# Designing a nanobody against a Flavobacterium TfoX/Sxy family protein

Target, a TfoX/Sxy family protein from Flavobacterium: MAYNESVMDRLREAFLDVGTEFSEKKMFGGVCVMVDDKMCICTKTEKDSGHDRLLCRISDQDYERELENPEVTPMGHGKSVMRNFVYVDETGFKTKNQLERWVKMCLEYNPLAKKSKT

Starting nanobody, numbered sequentially along the chain: QVQLQESGGGLVQAGGSLRLSCAASGSISSIFATGWYRQAPGKLRELVAAINVYGNTNYADSVKGRFTISRDNAKNTVYLQMNSLKAEDTAVYYCNANRLSGLRLTKYWGQGTQVTVSS

This is the structural model for those sequences.
Amino acid sequence: MAYNESVMDRLREAFLDVGTEFSEKKMFGGVCVMVDDKMCICTKTEKDSGHDRLLCRISDQDYERELENPEVTPMGHGKSVMRNFVYVDETGFKTKNQLERWVKMCLEYNPLAKKSKT
Amino acid sequence: QVQLQESGGGLVQAGGSLRLSCAASGSISSIFATGWYRQAPGKLRELVAAINVYGNTNYADSVKGRFTISRDNAKNTVYLQMNSLKAEDTAVYYCNANRLSGLRLTKYWGQGTQVTVSS
Repeated sequence: MAYNESVMDRLREAFLDVGTEFSEKKMFGGVCVMVDDKMCICTKTEKDSGHDRLLCRISDQDYERELENPEVTPMGHGKSVMRNFVYVDETGFKTKNQLERWVKMCLEYNPLAKKSKT
Repeated sequence: QVQLQESGGGLVQAGGSLRLSCAASGSISSIFATGWYRQAPGKLRELVAAINVYGNTNYADSVKGRFTISRDNAKNTVYLQMNSLKAEDTAVYYCNANRLSGLRLTKYWGQGTQVTVSS
């Protein structure tokens, strides 16, 4: 299983409150919420651990600040990272308020994000 | 509750320049991003440039290096400086503002200003 449906339901509920059009797309081994045809936020279940994670696309300022948080890791591996993309461990979005904070940061970045060609 | 007024459009020869302005009024304190979109006849509306409250910017590949978005916070105005204009830049240009209140995202649009580039 690539993602936890319960986490995705929490994302759906949050995006209904947002009030703009969004869609869902299977990407990055999970499910992503798309806003303006750009990846906004995704969830996936790590194959080895079974832990749920968010993949968040956030501003330069939020990225630099949030990487100091032990629940947050950069996306990418080896010699390069994907700037503005972070994974959030499930302890970082356990409550409604925590999830909504991540959703808000992703919404604030989305107008600046480039469209994916995928 | 937010009004956007575009100005600065017009007819210009290829290779020329124009500066678009977008003045915002009303309940503007929670606007977090402002940008320019354009739509040519028979085409989908596309992002041209966006700027956030921190000054971070994004440009469409087709305009990168020719267009510059900037912000004057004192006047609540966002500008699009368009240099080295090409016929392909002919479109109606729309100002867009994005406002967040809690999680509620509201998008505001101006009426549009025509840019026509003659060869």

All structures and binding outcomes here are computed predictions, with no laboratory measurements behind them.

## The surface around target Leu107 to Leu112

Problem. The binder's Asn52, in CDR2, rests against target Leu112. Is the N52S design predicted to be the better binder?

Solution. No, it is predicted to be comparable, and the starting design remains the running best. The shorter serine only grazes Leu112, which suggests that this contact contributes little.

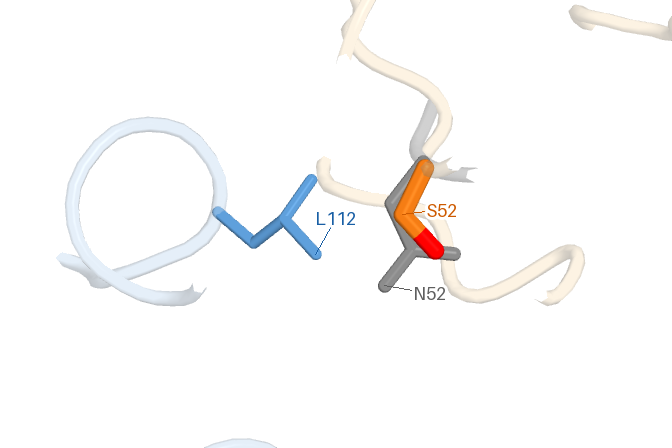
N52S beside target Leu112, with the old side chain in gray, the new one in orange and target residues in blue. Only one of the repeated predictions is pictured each time, with dashes for its possible hydrogen bonds; the discussion ignores those that don't recur across predictions.

Problem. The binder's Leu100, in CDR3, lies against target Lys104, Leu107 and Glu108. Should L100W be prioritized when choosing binders to make?

Solution. Yes, predicted binding rises, and this becomes the running best. Tryptophan keeps those partners, reaches target Val18 and hydrogen-bonds to Glu108. Its broad ring probably covers more nonpolar surface between the helices. Elsewhere, binder Phe32 loses target Pro111, and binder Leu103 loses target Ala14 and Glu100.

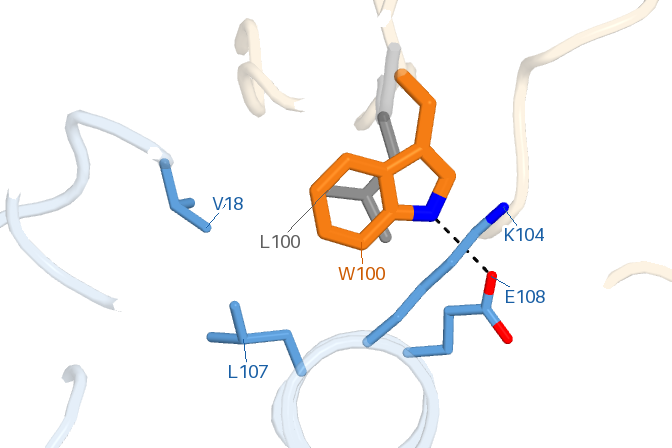
L100W with target Val18, Lys104, Leu107 and Glu108.

Problem. The binder's Ala50, in CDR2, only brushes target Pro111 and Leu112. Is the A50S design modelled as stronger or weaker than the running best?

Solution. Neither; predicted binding is equivalent, so alanine stays. Serine hydrogen-bonds to the backbone of Pro111, but that may only repay the cost of taking its hydroxyl out of water.

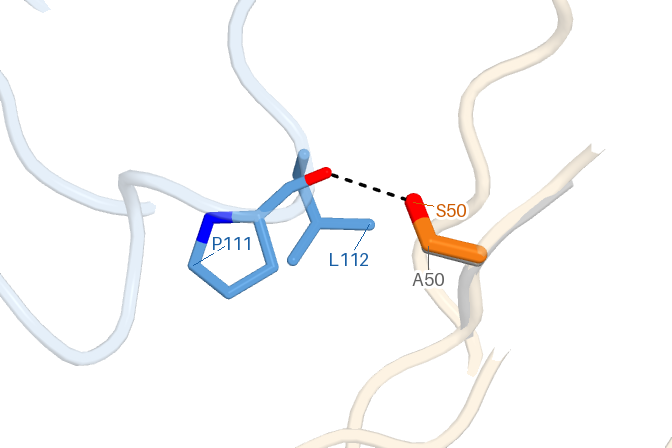
A50S with target Pro111 and Leu112.

Problem. The binder's Phe32, in CDR1, leans on target Glu108. Could F32R give a tighter predicted hold?

Solution. No, the predicted hold is far looser, and phenylalanine stays. The complex cannot be modelled reliably, leaving no new contacts to interpret. A flexible, charged chain may be a poor replacement for a flat ring, even beside a glutamate.

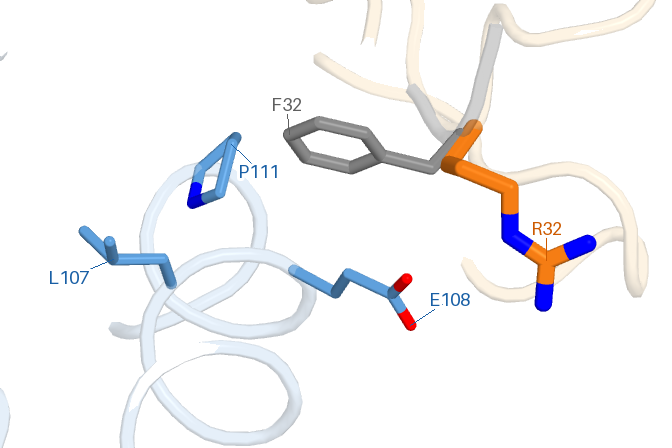
F32R with target Leu107, Glu108 and Pro111.

Problem. The binder's Asn98, in CDR3, makes only glancing contact with target Pro111. Does N98Q weaken or strengthen the modelled grip?

Solution. It strengthens the modelled grip and joins L100W in the running best. Glutamine is longer but still only skims Pro111, so the contacts do not explain the gain.

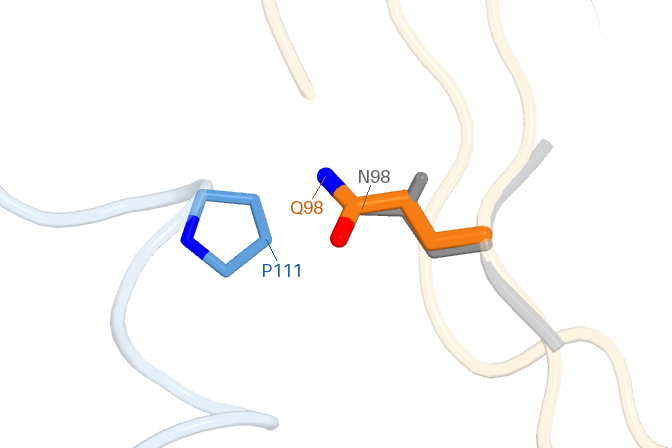
N98Q beside target Pro111.

## The Val18 patch and the neighboring Glu108 helix

Problem. The binder's Leu103, in CDR3, now sits just within reach of target Asp17 and Val18. What does L103F do to the predicted strength of the complex?

Solution. It raises the predicted strength and enters the running best. Phenylalanine settles against target Ala14, Asp17, Val18, Glu100 and Val103. The larger ring probably fills a space between helices that leucine left open, meeting nonpolar residues and the carbon stems of acidic ones.

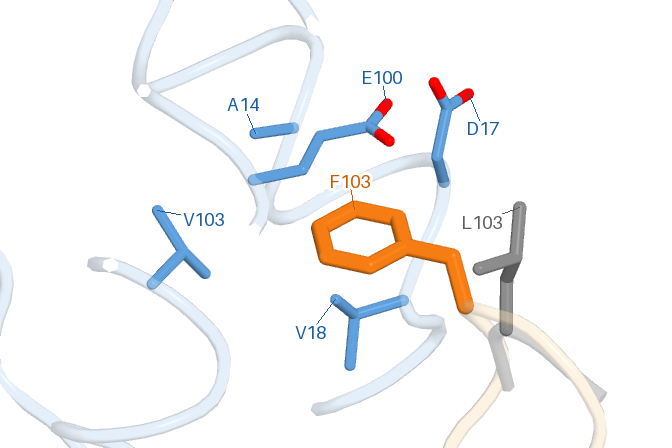
L103F with target Ala14, Asp17, Val18, Glu100 and Val103.

Problem. The binder's Ala33, in CDR1, sits against target Pro111. Is the A33V design predicted to bind better?

Solution. No, the prediction is comparable, and alanine stays. Valine meets the same proline without finding another partner, so its extra bulk appears to be tolerated but little used.

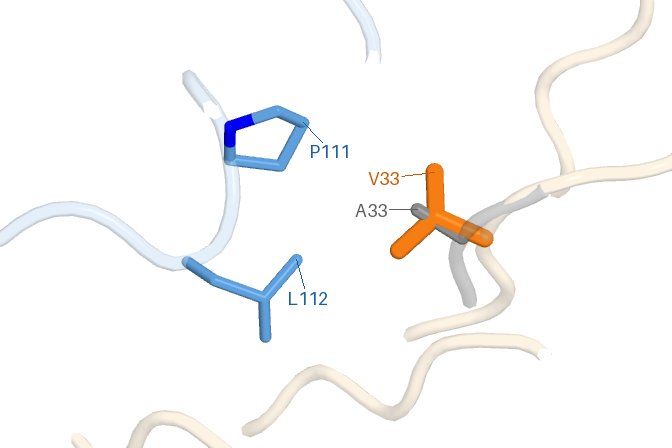
A33V with target Pro111 and Leu112.

Problem. The binder's Val53, in CDR2, has no consistent contact with the target. Does V53K deserve priority?

Solution. Not particularly; predicted binding is essentially unchanged, and valine stays. Lysine forms a salt bridge with target Glu108, while binder Tyr54 gains contact with target Ser59 and a hydrogen bond to target Asp62. Exposed polar groups already interact well with water, which may explain the lack of benefit.

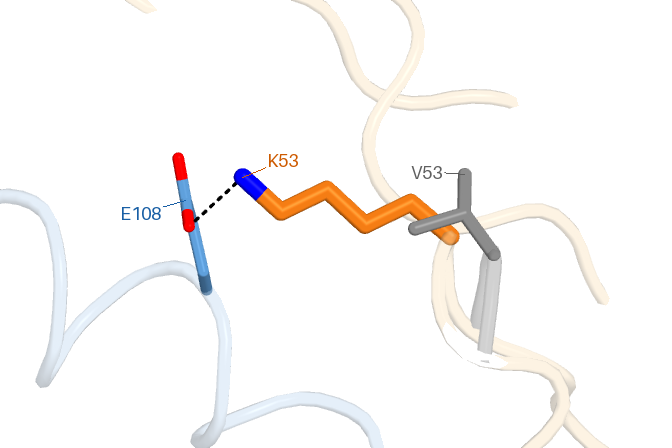
V53K beside target Glu108.

Problem. Binder Phe32 touches target Glu108, and binder Asn52 touches target Leu112. Binder Leu105, in CDR3, lies against target Val18 and Leu107 and shares a backbone hydrogen bond with Val18. Is a design combining F32L, N52D and L105P expected to be stronger or weaker?

Solution. It is expected to be far weaker, and the running best stands. No dependable bound arrangement emerges. Proline lacks a backbone NH and restricts the loop, which could disrupt the pairing with Val18. Losing the ring at binder position 32 could also matter, but these substitutions cannot be judged separately.

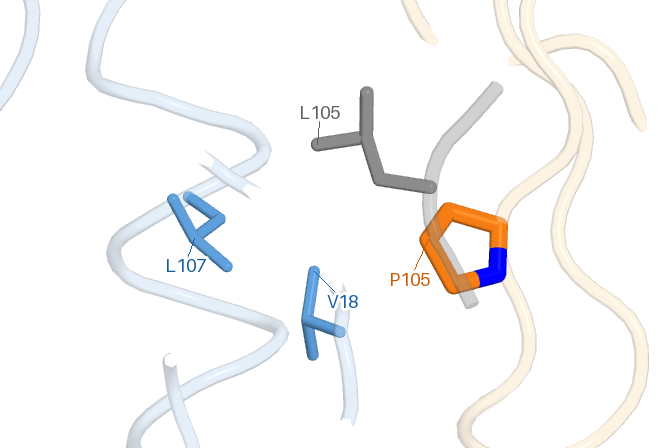
L105P with target Val18 and Leu107.

Problem. With the binder's Phe32 still against target Glu108, could F32T tighten the predicted hold?

Solution. No, the predicted hold loosens, so phenylalanine stays. Threonine still meets Glu108, and binder Gln98 gains contact with target Pro111 and a hydrogen bond to the backbone of target Leu107. However, the side chain of binder Leu105 loses target Val18. Together with the arginine result, this suggests that the ring provides packing or loop support that neither replacement supplies.

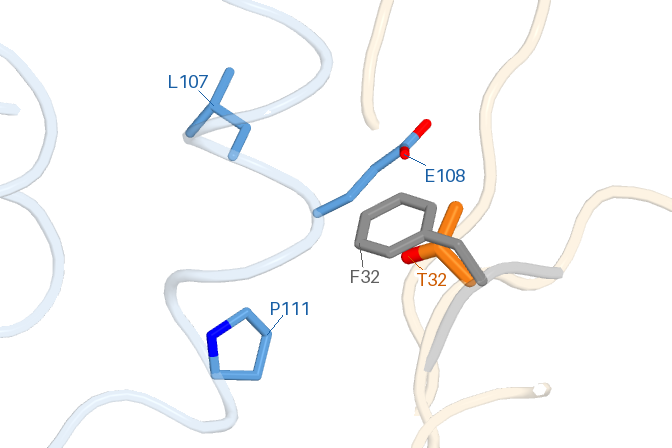
F32T with target Leu107, Glu108 and Pro111.

Problem. Binder Phe32 meets target Glu108, binder Tyr54 in CDR2 meets target Gln61, and binder Leu105 meets target Val18 and Leu107. Do F32V, Y54L and L105M together weaken or strengthen the modelled grip?

Solution. They weaken the modelled grip greatly and are set aside. Valine and leucine keep their predecessors' partners. Methionine retains Leu107 and the backbone bond to Val18, but loses side-chain packing with Val18. The decline fits a preference for phenylalanine at binder position 32, although any of these substitutions could contribute.

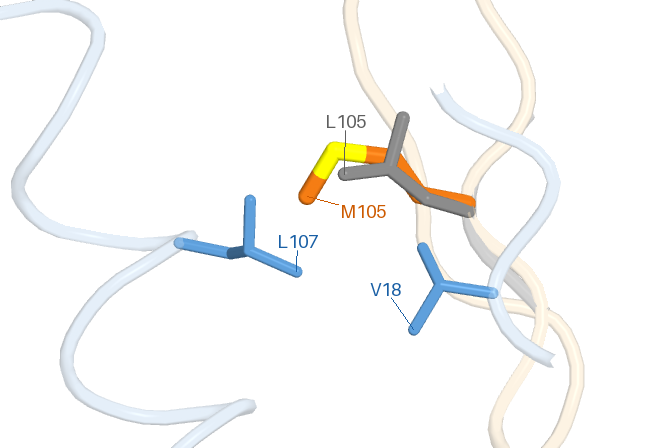
L105M with target Val18 and Leu107.

Problem. The binder's Trp100 lies against target Val18, Lys104, Leu107 and Glu108, and hydrogen-bonds to Glu108. What does W100F do to the predicted strength of the complex?

Solution. Nothing notable is predicted, and tryptophan stays. Phenylalanine reaches the same residues without the hydrogen bond. Binder Phe32 regains target Pro111, while binder Leu105 loses packing with Val18. Aromatic coverage therefore seems a likelier source of the earlier gain over leucine than the hydrogen bond.

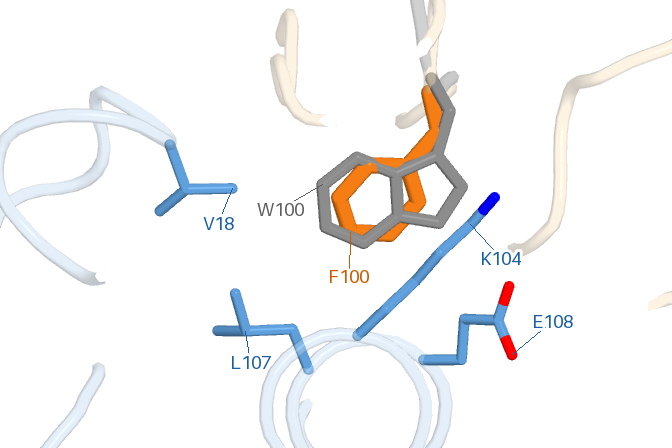
W100F with target Val18, Lys104, Leu107 and Glu108.

Problem. The binder's Leu105 contacts target Val18 and Leu107, with a backbone hydrogen bond to Val18. Is the L105I design predicted to be the better binder?

Solution. No, it is predicted to be comparable, so leucine stays. Isoleucine preserves all these interactions, suggesting that either branched, nonpolar shape fits.

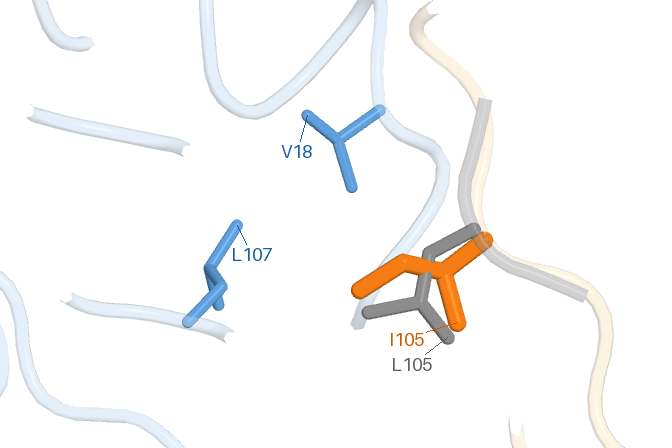
L105I with target Val18 and Leu107.

## The CDR1 and CDR2 face and the CDR3 tip

Problem. Binder Ala33 touches target Pro111, binder Asn52 touches target Leu112, and binder Val53 has no regular partner. Should a design combining A33V, N52D and V53K be prioritized?

Solution. Yes, predicted binding rises, and all three enter the running best. Valine and aspartate keep Pro111 and Leu112 respectively, and lysine forms a salt bridge with target Glu108. Binder Tyr54 now lies against target Ser59 and Asp62, hydrogen-bonding to the latter. A33V and V53K each made little difference alone, and N52D has no separate test, so the gain can only be credited to the combination.

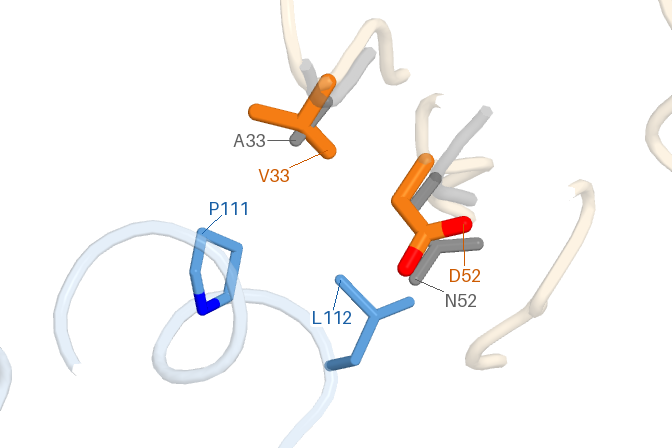
A33V and N52D with target Pro111 and Leu112.

Problem. The binder's Phe103 nestles among target Ala14, Asp17, Val18, Glu100, Val103 and Lys104. Is the F103D design modelled as a stronger or a weaker binder?

Solution. It is modelled as weaker, and phenylalanine stays. Aspartate forms a salt bridge with Lys104, but gives up the ring's packing and brings negative charge close to Glu100. Lost nonpolar coverage and repulsion probably outweigh the new pairing.

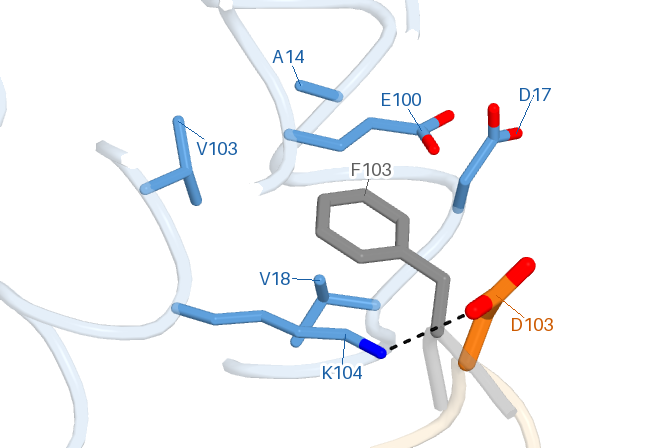
F103D with target Ala14, Asp17, Val18, Glu100, Val103 and Lys104.

Problem. The binder's Arg104, in CDR3, lightly brushes target Asp17 and Val18. Could R104Y give a tighter predicted hold?

Solution. No, the predicted hold is similar, so arginine stays. Tyrosine rests against target Val18 and Gly19. This position probably lies at the rim of the patch, where a ring buries too little surface to help.

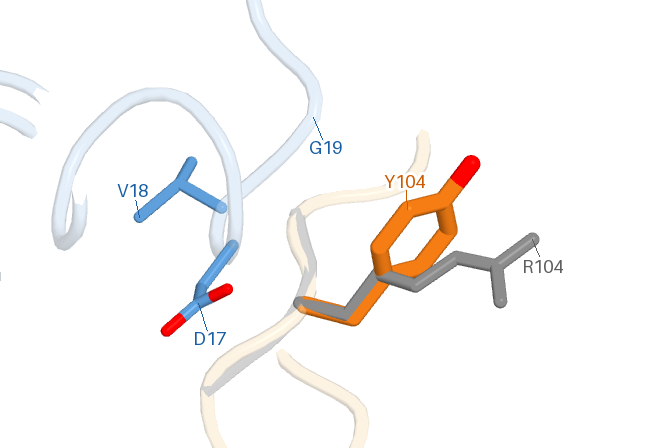
R104Y with target Asp17, Val18 and Gly19.

Problem. The binder's Asn56, in CDR2, hydrogen-bonds to target Gln61 and touches target Leu112. Does N56Q weaken or strengthen the modelled grip?

Solution. Neither; the modelled grip is essentially unchanged, and asparagine stays. The longer glutamine trades those interactions for contact with target Asp60, suggesting that this edge accepts more than one arrangement.

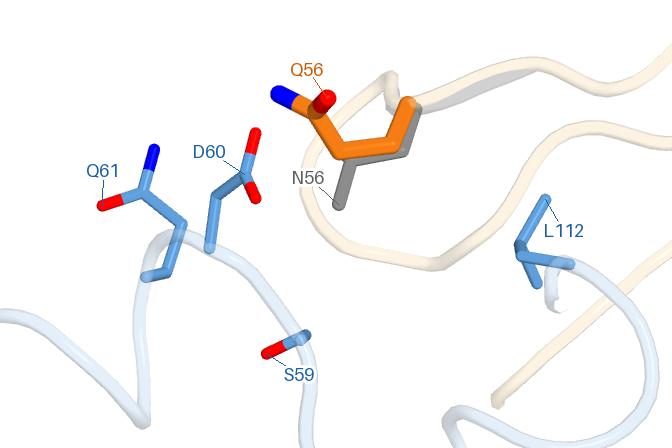
N56Q with target Ser59, Asp60, Gln61 and Leu112.

## What this target wants from a binder

The best design carries A33V, N52D, V53K, N98Q, L100W and L103F. It is predicted to bind far better than the starting nanobody, with a confidently modelled interface.

Its sequence: QVQLQESGGGLVQAGGSLRLSCAASGSISSIFVTGWYRQAPGKLRELVAAIDKYGNTNYADSVKGRFTISRDNAKNTVYLQMNSLKAEDTAVYYCNAQRWSGFRLTKYWGQGTQVTVSS

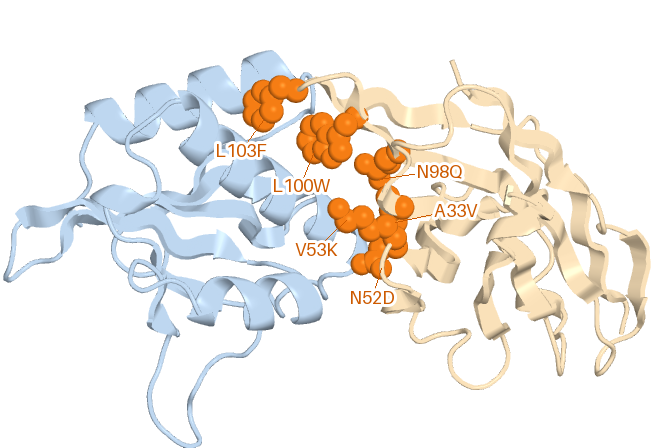
The whole final complex, with the target in pale blue, the binder in pale orange and side chains that differ from the start as orange spheres.

The predictions favor aromatic side chains on the target's helical surface. Binder position 100 takes tryptophan or phenylalanine against target Val18, Lys104, Leu107 and Glu108. Binder position 103 prefers phenylalanine among target Ala14, Val18 and Val103, and binder position 32 does best with its original phenylalanine beside target Glu108. Leucine or isoleucine suits binder position 105, where the backbone pairs with target Val18.

Around this core, the predictions favor glutamine at binder position 98, for reasons the contacts leave unclear, and binder Val33, Asp52 and Lys53 as a group. Binder Tyr54 reaches target Ser59, Gln61 and Asp62, though its contribution is not isolated. Binder positions 50, 56 and 104 tolerate the substitutions tried without a predicted benefit.

The predictions argue against replacing the binder's Phe32 or Phe103 with charged or small polar residues. Proline and methionine at binder position 105 remain suspect, having appeared only in combinations that fared poorly. An added hydrogen bond or salt bridge is not enough to expect stronger binding here, especially when it costs an aromatic ring.